Researcher: The target is 6,7-dimethyl-8-ribityllumazine synthase from Lawsonia intracellularis.
Target sequence: MGQLNVIEGHYDASGLRFAILASRFNDFVVDRLISGSIDCILRHGGTKENITIVRVAGAMELPLVCKKLSLTSKFDGIIILGAIIRGSTPHFDYVASEATKGVVNVSLQTDVPIGFGVLTTDTIEQAIERAGSKAGNKGSDATLAVLESIRVIQKIS
Starting binder, the first baseline: MDIFELLMNEDISDDELAEYFAEHFSLEELYEIIVALAEEVKESDNSNAKEMVEALENLLERWERGEFDERSVFILIFVMRYFLKNQ

A model of the two together, with the target as the first chain:
């Protein structure tokens, strides 16, 4: 194979500005996803002063507000958080699909990396397990992906 | 050590607090905590009360089947901390 040209990112959050856009539906889970995202940023050298929390009612509101945030040019990365749990969310399949498609569409229209930390689970316990620990927190995972993407994009010239 | 103070301390992870509870409370004490918390949540006006009660009742079912484990303690801590912080 030989030596290849490889562009790799890193997870240094210092100097970066973030928006955390989080839906309020199923807040007992989403609140912990927010905490995981903040913790991830801080553990990687970020500061609370460079984090902006934006709340919306539900997952259906995420794409529009995400687009507005990306257009401000105030943020180096945007983390999208929410929880869609079968049985507690009317029209589960529709909400999960449309929120995902909407955010992906916004991400293709902007130069701002967007991390998708919206849980879609069949049970409350599954959502809790994906939101509750440092190692198993979807908010943290989505944030880490944003940190890496920012640094990969910076190296593309 | 003040249990309420521990539950409200955001520097302590749910995993760490679950380990603490598993070490310092008997299974019978944990059962009584679950029952008490479920009653408090049922009587609250928290918008997530239904979901929290469902999670707690599932823990009681796991207890009845002899399947209460450290994951069960973790779920208890998660629900308890959210409820206490969002009263």
């Amino acid at each position: 194979m030989g030596q290849l040209n490889v562009i790799e990112g890193h997870y240094d959050a210092s100097g970066l500005r973030f928006a955390i856009l989080a839906s309020r539906f199923n807040d007992f889970v989403v609140d912990r996803l927010i905490s995981g995202s903040i913790d991830c940023i801080l553990r990687h050298g970020g500061t609370k002063e460079n984090i902006t929390i934006v709340r919306v009612a539900g997952a259906m509101e995420l794409p529009l507000v995400c687009k507005k945030l990306s257009l401000t040019s105030k943020f180096d990365g945007i983390i999208i958080l929410g929880a869609i749990i079968r049985g507690s969310t009317p029209h589960f399949d529709y909400v999960a699909s449309e929120a995902t498609k909407g955010v992906v569409n916004v991400s293709l229209q902007t130069d701002v990396p967007i991390g998708f930390g919206v849980l879609t689970t069949d049970t409350i316990e599954q959502a809790i397990e994906r939101a509750g620990s440092k190692a198993g927190n979807k908010g943290s995972d989505a944030t880490l992906a944003v940190l890496e993407s920012i640094r990969v994009i910076q190296k593309i010239s | 050590m003040d249990i309420f103070e521990l539950l409200m301390n955001e520097d302590i992870s749910d995993d760490e607090l679950a380990e603490y509870f598993a070490e310092h409370f008997s299974l019978e004490e944990l059962y009584e905590i679950i029952v008490a918390l479920a009653e408090e949540v049922k009587e609250s006006d928290n918008s997530n009360a239904k979901e929290m009660v469902e999670a707690l009742e599932n823990l009681l079912e796991r207890w009845e089947r002899g399947e209460f484990d450290e994951r069960s303690v973790f779920i208890l801590i998660f629900v308890m901390r959210y409820f206490l912080k969002n009263q």

Modeller: Everything said here about structure or binding is a computational estimate based on modelled interfaces; none of it has been measured.

Researcher: True or false: glutamine in place of Glu16, on the binder's helix 2, would cost the binder some of its predicted binding?

Modeller: False; predicted binding is retained, at about the baseline's level. Glu16 has no steady contact with the target, and neither does Gln16. Removing a negative charge here probably matters little because the side chain isn't part of the modelled interface. The baseline stays as it is.

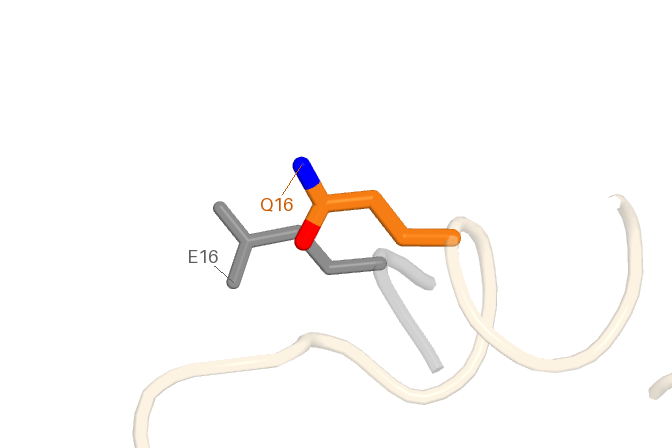
Close-up of glutamine (orange) in place of the binder's Glu16 (gray); target residues are coloured blue in these views, but none is close enough to be drawn here. Each close-up shows one of several predicted models, with close polar atoms joined by dashes; some don't hold up in repeat predictions, and the text doesn't count them.

Researcher: What is the expected binding outcome of methionine in place of Ile75, on helix 5, relative to the baseline?

Modeller: Likely comparable. Ile75 packs against the target's Glu125 and Ile128. Met75 keeps Glu125 but exchanges Ile128 for Glu129. One greasy side chain replaces another, so a similar prediction is plausible: one contact is traded for another and no polar bond is added. The baseline still has Ile75.

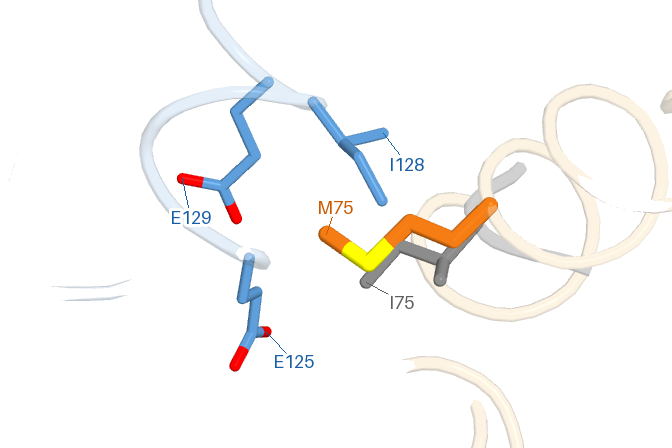
Close-up of methionine in place of the binder's Ile75, with the target's Glu125, Ile128 and Glu129.

Researcher: Does the binder bind the target better, by prediction, with tyrosine in place of Phe78, also on helix 5?

Modeller: No, about the same. Phe78 sits among the target's Phe28, Arg32, Ile128, Ala131 and Gly132. Tyr78 keeps all of these except Gly132 and adds a hydrogen bond to the backbone of Phe28. Elsewhere, the binder's Asn48 gains a hydrogen bond to that same backbone and its Met52 now touches Phe28, while its Asp15 loses Ser133. The aromatic ring is preserved, which may be why the prediction holds, though the added contacts bring no predicted gain. Phe78 stays in the baseline.

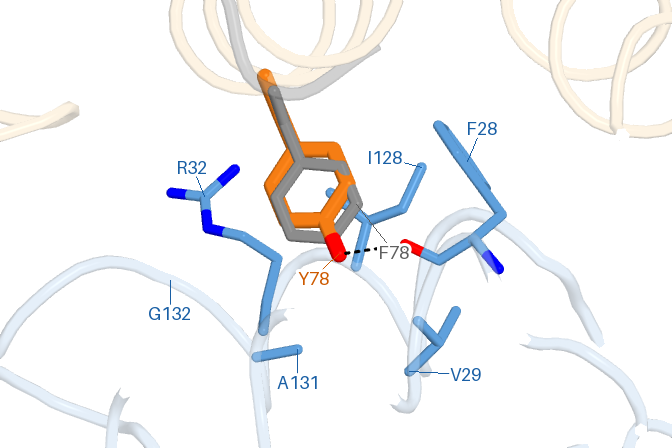
Close-up of tyrosine in place of the binder's Phe78, with the target's Phe28, Val29, Arg32, Ile128, Ala131 and Gly132.

Researcher: True or false: glutamine in place of Phe78 would cost the binder some of its predicted binding?

Modeller: True, and the predicted loss is large. The model no longer places the binder reliably, so there are no trustworthy new contacts to compare with Phe78's packing. Glutamine is polar and has no ring, which probably suits this largely nonpolar pocket badly. The baseline is unchanged.

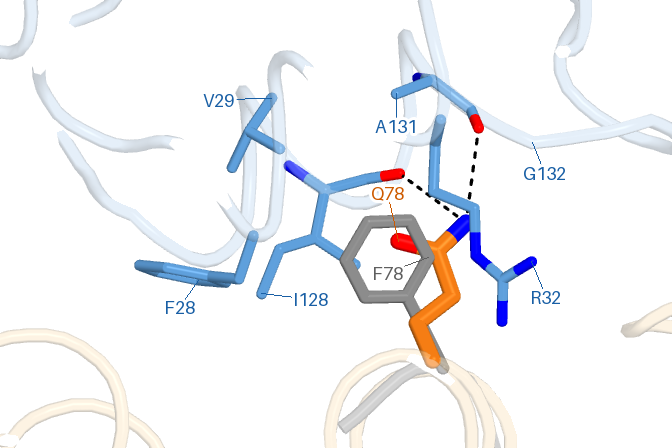
Close-up of glutamine in place of the binder's Phe78, with the target's Phe28, Val29, Arg32, Ile128, Ala131 and Gly132.

Researcher: Back to position 75. What is the expected outcome of tyrosine in place of Ile75?

Modeller: Likely improved relative to the baseline. Ile75 packs on the target's Glu125 and Ile128; Tyr75 keeps both, also packs on Glu129 and forms a hydrogen bond with it. Asp15 loses its contact with Ser133 along the way. Tyrosine probably suits this spot because it offers both a ring for Ile128 and a polar group for the glutamate. This variant becomes the baseline, so Tyr75 is carried forward.

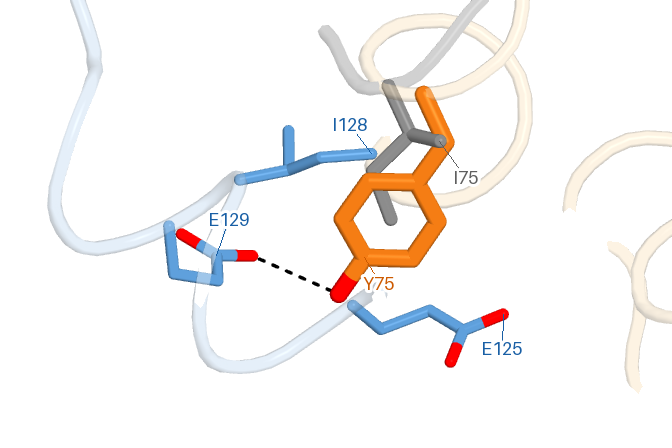
Close-up of tyrosine in place of the binder's Ile75, with the target's Glu125, Ile128 and Glu129.

Researcher: Now four replacements together: asparagine in place of Ser13, alanine in place of Asp14, valine in place of Asn48 and glycine in place of Glu51. Does the binder bind better, by prediction?

Modeller: No, much worse. In the baseline, Asp14 on helix 2 forms a salt bridge with the target's Arg32. Asn48, in a loop, packs on Asp27 and Phe28 and hydrogen-bonds to their backbone. Glu51 on helix 4 packs on Phe28, and Ser13 makes only marginal contact with Ser133. The variant has no reliable pose. Losing a charge and a polar side chain at once could explain this, but the blame can't be divided among the four. The baseline stands.

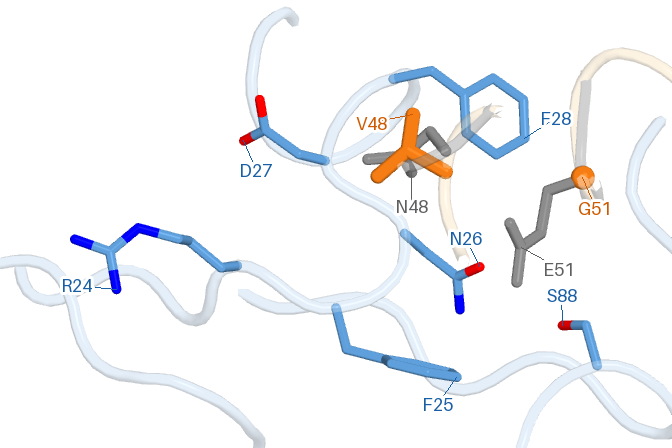
Close-up of valine in place of the binder's Asn48 and glycine in place of its Glu51, with the variant laid onto the earlier design's pose and the target's Arg24, Phe25, Asn26, Asp27, Phe28 and Ser88.

Researcher: True or false: leucine in place of Ala55, on helix 4, would cost the binder some of its predicted binding?

Modeller: False; predicted binding is retained, with no clear gain. Ala55 only grazes the target's Ile124 and Glu125, whereas Leu55 packs on both. The larger nonpolar side chain evidently fits in the model, but the contacts don't explain why the extra packing earns nothing. Ala55 stays.

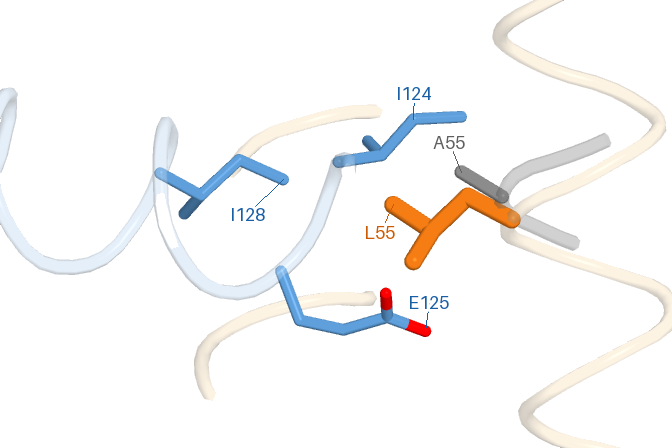
Close-up of leucine in place of the binder's Ala55, with the target's Ile124, Glu125 and Ile128.

Researcher: What is the expected outcome of proline in place of Arg71, on helix 5?

Modeller: Likely impaired relative to the baseline. Arg71 forms a salt bridge with the target's Glu129, and Pro71 has no steady contact at all. Phe74 gains packing on Ser133, and the backbone of Phe78 gains a hydrogen bond to Arg32, but neither makes up for the loss in the prediction. The missing positive charge is a likely cause, though proline can also disturb a helix, so this variant alone doesn't separate the two. Arg71 remains in the baseline.

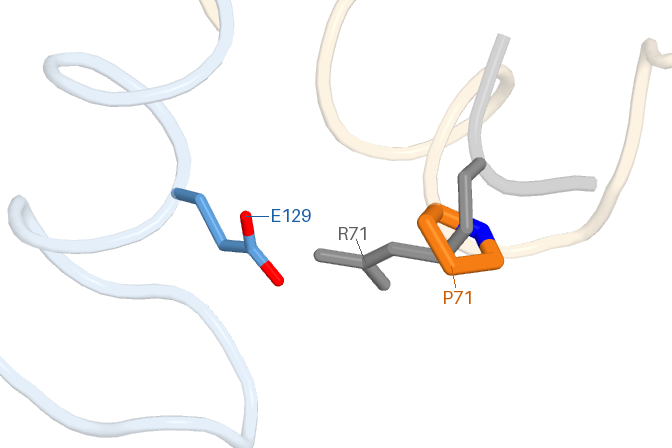
Close-up of proline in place of the binder's Arg71, with the target's Glu129.

Researcher: Does the binder bind better, by prediction, with leucine in place of Phe78?

Modeller: No, much worse. Phe78 packs on the target's Phe28, Arg32, Ile128 and Ala131; with Leu78 the model loses its reliable pose. Leucine is nonpolar too, so greasiness alone doesn't seem to be enough. Tyrosine held its ground here while glutamine and leucine do not, which suggests that the aromatic ring is what counts. The baseline keeps Phe78.

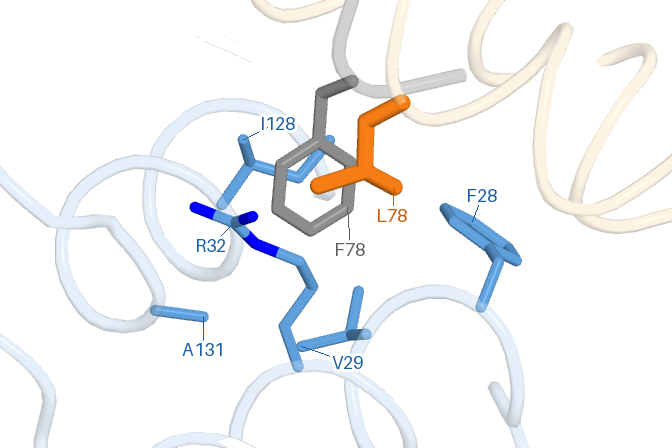
Close-up of leucine in place of the binder's Phe78, with the target's Phe28, Val29, Arg32, Ile128 and Ala131.

Researcher: Another group: arginine in place of Met52, tyrosine in place of Arg71, arginine in place of Tyr75 and isoleucine in place of Tyr82. True or false: this would cost the binder some of its predicted binding?

Modeller: True, with a large predicted loss. In the baseline, Met52 packs on the target's Phe28, Arg71 pairs with Glu129, and Tyr75 packs on Glu125, Ile128 and Glu129 while hydrogen-bonding to Glu129. Tyr82, on helix 5, hydrogen-bonds to Asp27 and packs on Asp27, Phe28 and Asp31. No reliable pose survives. Four contacting side chains change character together, so the damage can't be pinned on one. The baseline is unchanged.

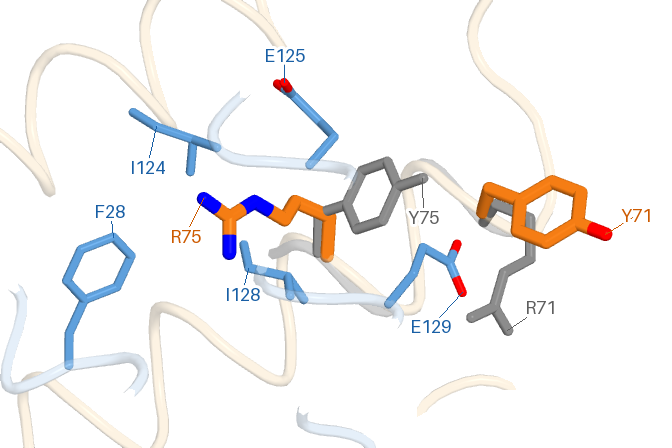
Close-up of arginine in place of the binder's Tyr75 and tyrosine in place of its Arg71, with the variant laid onto the earlier design's pose and the target's Phe28, Ile124, Glu125, Ile128 and Glu129.

Researcher: And alanine in place of Arg71, on its own? What is the expected outcome?

Modeller: Likely impaired relative to the baseline. The salt bridge to the target's Glu129 disappears, and Ala71 has no steady contact. The same side gains appear as with proline: Phe74 on Ser133, and a hydrogen bond from the backbone of Phe78 to Arg32. Since alanine is well tolerated in helices, losing the arginine side chain seems enough to explain the drop. Arg71 stays.

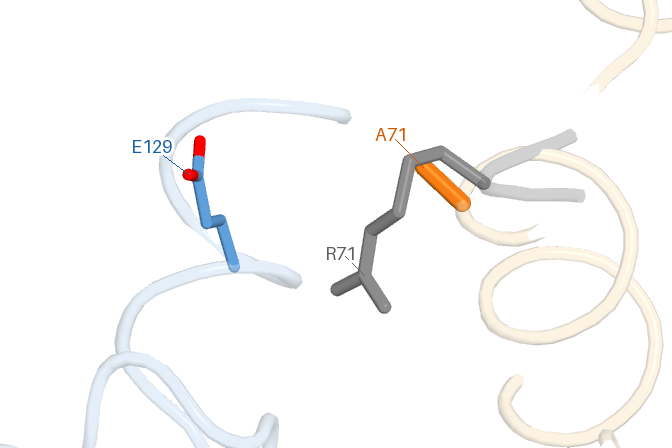
Close-up of alanine in place of the binder's Arg71, with the target's Glu129.

Researcher: Next, aspartate in place of Glu16, aspartate in place of Glu51, glycine in place of Glu54 and leucine in place of Tyr75. Does the binder bind better, by prediction?

Modeller: No, much worse, although the pose remains readable. Residue 16 still touches nothing steadily. Residue 51 shifts from the target's Phe28 to Ile124, and residue 54, which packed on Ile124, now only brushes Glu125. Leu75 keeps Ile128 but loses both glutamates and the hydrogen bond to Glu129. Elsewhere, Phe74 loses Ile128, Tyr82 loses Asp31, and Asn48 swaps its bond to the backbone of Asp27 for one to Asp27 itself. Shorter or nonpolar side chains probably reach these partners less well, but no single replacement can be blamed. The baseline stands.

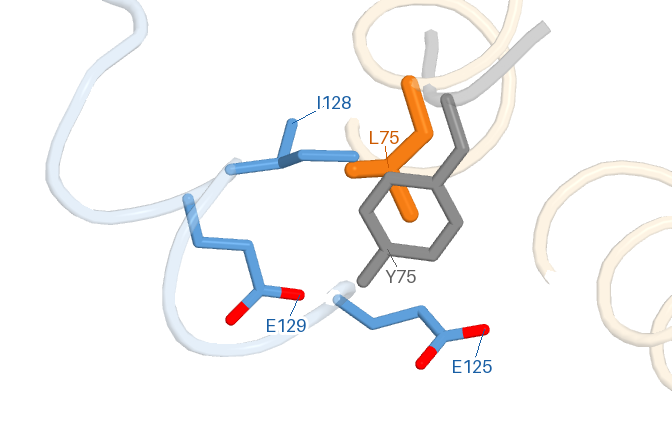
Close-up of leucine in place of the binder's Tyr75, with the target's Glu125, Ile128 and Glu129.

Researcher: True or false: tryptophan in place of Asp15, valine in place of Asn48, valine in place of Met52 and asparagine in place of Tyr75 would together cost the binder some of its predicted binding?

Modeller: True, and again the predicted loss is large. The baseline has Asp15 on the target's Lys134, Asn48 on Asp27 and Phe28 with hydrogen bonds to their backbone, Met52 on Phe28, and Tyr75 on Glu125, Ile128 and Glu129. The variant gives no reliable pose. Valine cannot make Asn48's side-chain hydrogen bonds and asparagine lacks Tyr75's ring, so either may contribute, but the group doesn't isolate them. The baseline is unchanged.

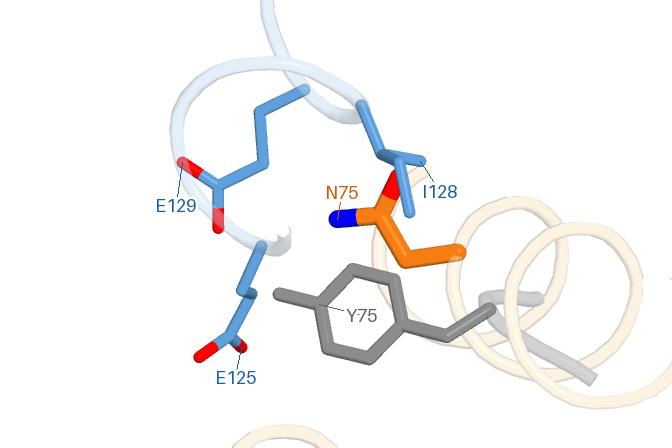
Close-up of asparagine in place of the binder's Tyr75, with the target's Glu125, Ile128 and Glu129.

Researcher: What about glutamine in place of Asn48, in the loop before helix 4?

Modeller: Likely improved relative to the baseline. Gln48 keeps everything Asn48 does, both the packing on the target's Asp27 and Phe28 and the hydrogen bonds to their backbone, and it adds packing on Asn26. Phe74 also picks up Glu129. Glutamine carries the same amide on a longer side chain, which probably accounts for the extra reach. This variant becomes the baseline, now with Gln48 and Tyr75.

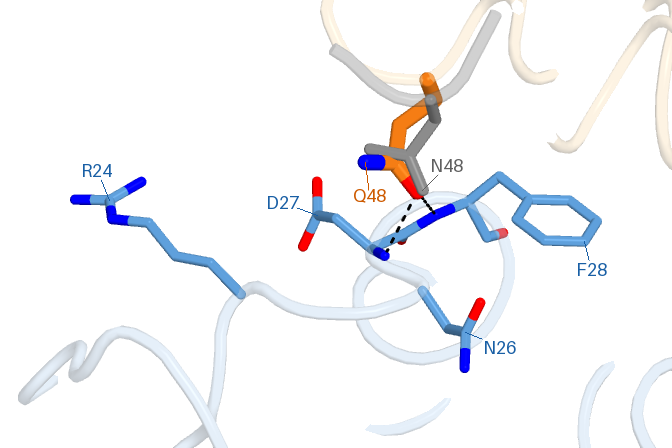
Close-up of glutamine in place of the binder's Asn48, with the target's Arg24, Asn26, Asp27 and Phe28.

Researcher: Does the binder bind better, by prediction, with tryptophan in place of Phe74, on helix 5?

Modeller: No, much worse. Yet Trp74 packs on the same target residues as Phe74: Ile128, Glu129 and Gly132. Nearby, Phe78 loses Val29 and Gly132, while its backbone gains a hydrogen bond to Arg32. Tryptophan's bulk may crowd the neighbouring phenylalanine, but these contacts don't really account for so large a drop. Phe74 stays.

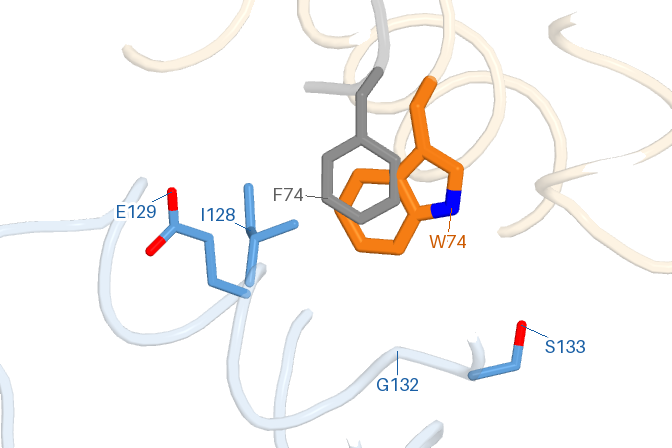
Close-up of tryptophan in place of the binder's Phe74, with the target's Ile128, Glu129, Gly132 and Ser133.

Researcher: True or false: arginine in place of Tyr82, near the end of helix 5, would cost the binder some of its predicted binding?

Modeller: True, and by a wide margin. Tyr82 hydrogen-bonds to the target's Asp27 and packs on Asp27, Phe28 and Asp31. With Arg82 there is no reliable pose. A positive charge near two aspartates sounds attractive, but it apparently doesn't replace an aromatic ring that also packs on Phe28. The baseline keeps Tyr82.

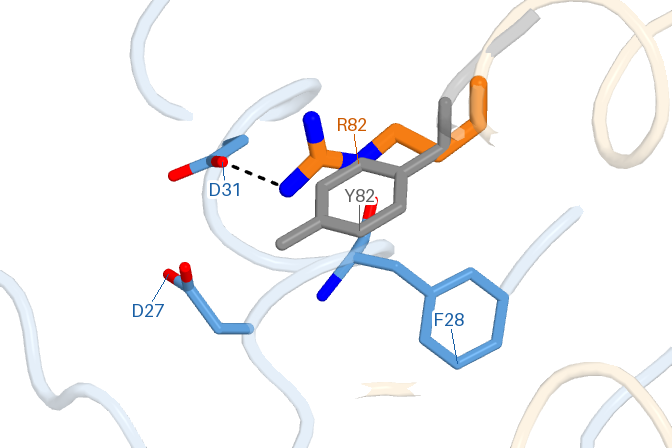
Close-up of arginine in place of the binder's Tyr82, with the target's Asp27, Phe28 and Asp31.

Researcher: Four more together, all on helix 4: glutamine in place of Glu51, leucine in place of Met52, glutamine in place of Glu54 and tyrosine in place of Trp63. What is the expected outcome?

Modeller: Likely improved relative to the baseline. Gln51 still packs on the target's Phe28 and gains a hydrogen bond to Asn26. Leu52 packs on Phe28, which Met52 only grazes. Gln54 keeps its packing on Ile124, and residue 63 touches nothing steadily before or after. The new contacts at 51 and 52 are plausible contributors, but the gain belongs to the group. All four are carried forward into the new baseline.

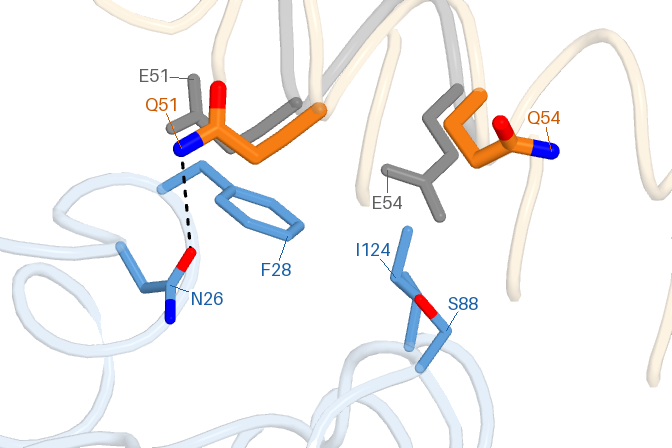
Close-up of glutamine in place of the binder's Glu51 and Glu54, with the target's Asn26, Phe28, Ser88 and Ile124.

Researcher: Does the binder bind better, by prediction, with lysine in place of Asn58, also on helix 4?

Modeller: No, worse. Asn58 hydrogen-bonds to the target's Glu125; Lys58 only skims Thr123, Ile124 and Glu125. Asp15 gains a hydrogen bond to the backbone of Lys134, and Phe74 gains Ser133, without rescuing the prediction. Opposite charge alone evidently doesn't secure Glu125 here, and the lost hydrogen bond is the likelier reason. Asn58 stays, and the baseline is unchanged.

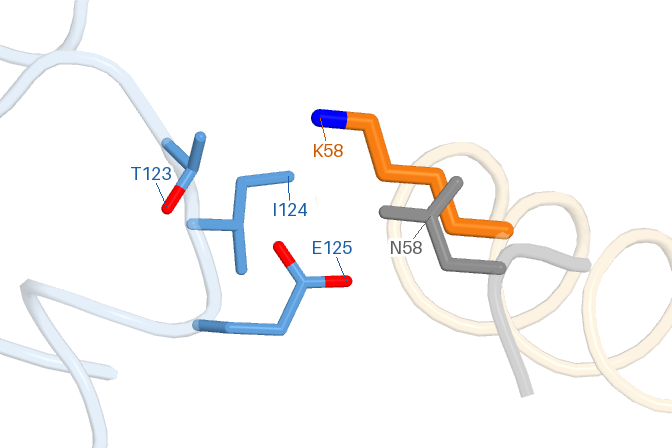
Close-up of lysine in place of the binder's Asn58, with the target's Thr123, Ile124 and Glu125.

Researcher: Which design is the overall best, then?

Modeller: The baseline as it now stands, with Gln48, Gln51, Leu52, Gln54, Tyr63 and Tyr75. It is predicted to bind far better than the starting design.
Best design: MDIFELLMNEDISDDELAEYFAEHFSLEELYEIIVALAEEVKESDNSQAKQLVQALENLLERYERGEFDERSVFYLIFVMRYFLKNQ

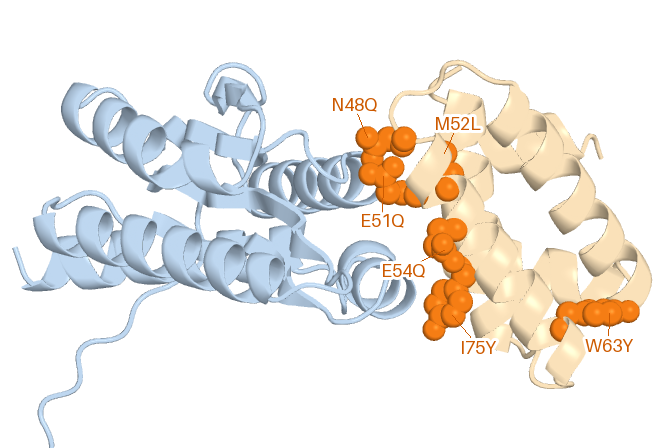
The whole final complex, with the target in pale blue, the binder in pale orange and the side chains that differ from the start as orange spheres.

Researcher: What does this target want from a binder?

Modeller: The predictions favor a helix whose aromatic side chains lie against the target's Phe28 and Ile128, with polar or charged groups placed to meet the acidic residues around them. Position 78 needs an aromatic ring: phenylalanine and tyrosine are predicted about equal, while leucine and glutamine fail. Position 74 favors phenylalanine over the bulkier tryptophan, for reasons the contacts leave unclear. Position 82 favors tyrosine, which serves both Asp27 and Phe28; arginine does not replace it.

At position 75, tyrosine is predicted to beat isoleucine, and methionine only matches isoleucine. Leucine, asparagine and arginine appear there only in groups that fail, so their own effects are unknown. Position 71 wants arginine for Glu129, and position 58 wants asparagine rather than lysine for Glu125.

In the loop, position 48 favors a long amide, glutamine, along Asn26, Asp27 and Phe28. Valine there looks unpromising, but was only seen in groups. Glutamine at 51 and leucine at 52 come with a predicted gain they share with two other replacements. Asp14 pairs with Arg32 and is probably worth keeping, though its loss was never isolated.

Positions 16 and 55 look more forgiving: glutamine at 16 and leucine at 55 change little. The main things to avoid are giving up the ring at 78 or 82, dropping the charge at 71, and assuming that extra bulk or an opposite charge will help by itself.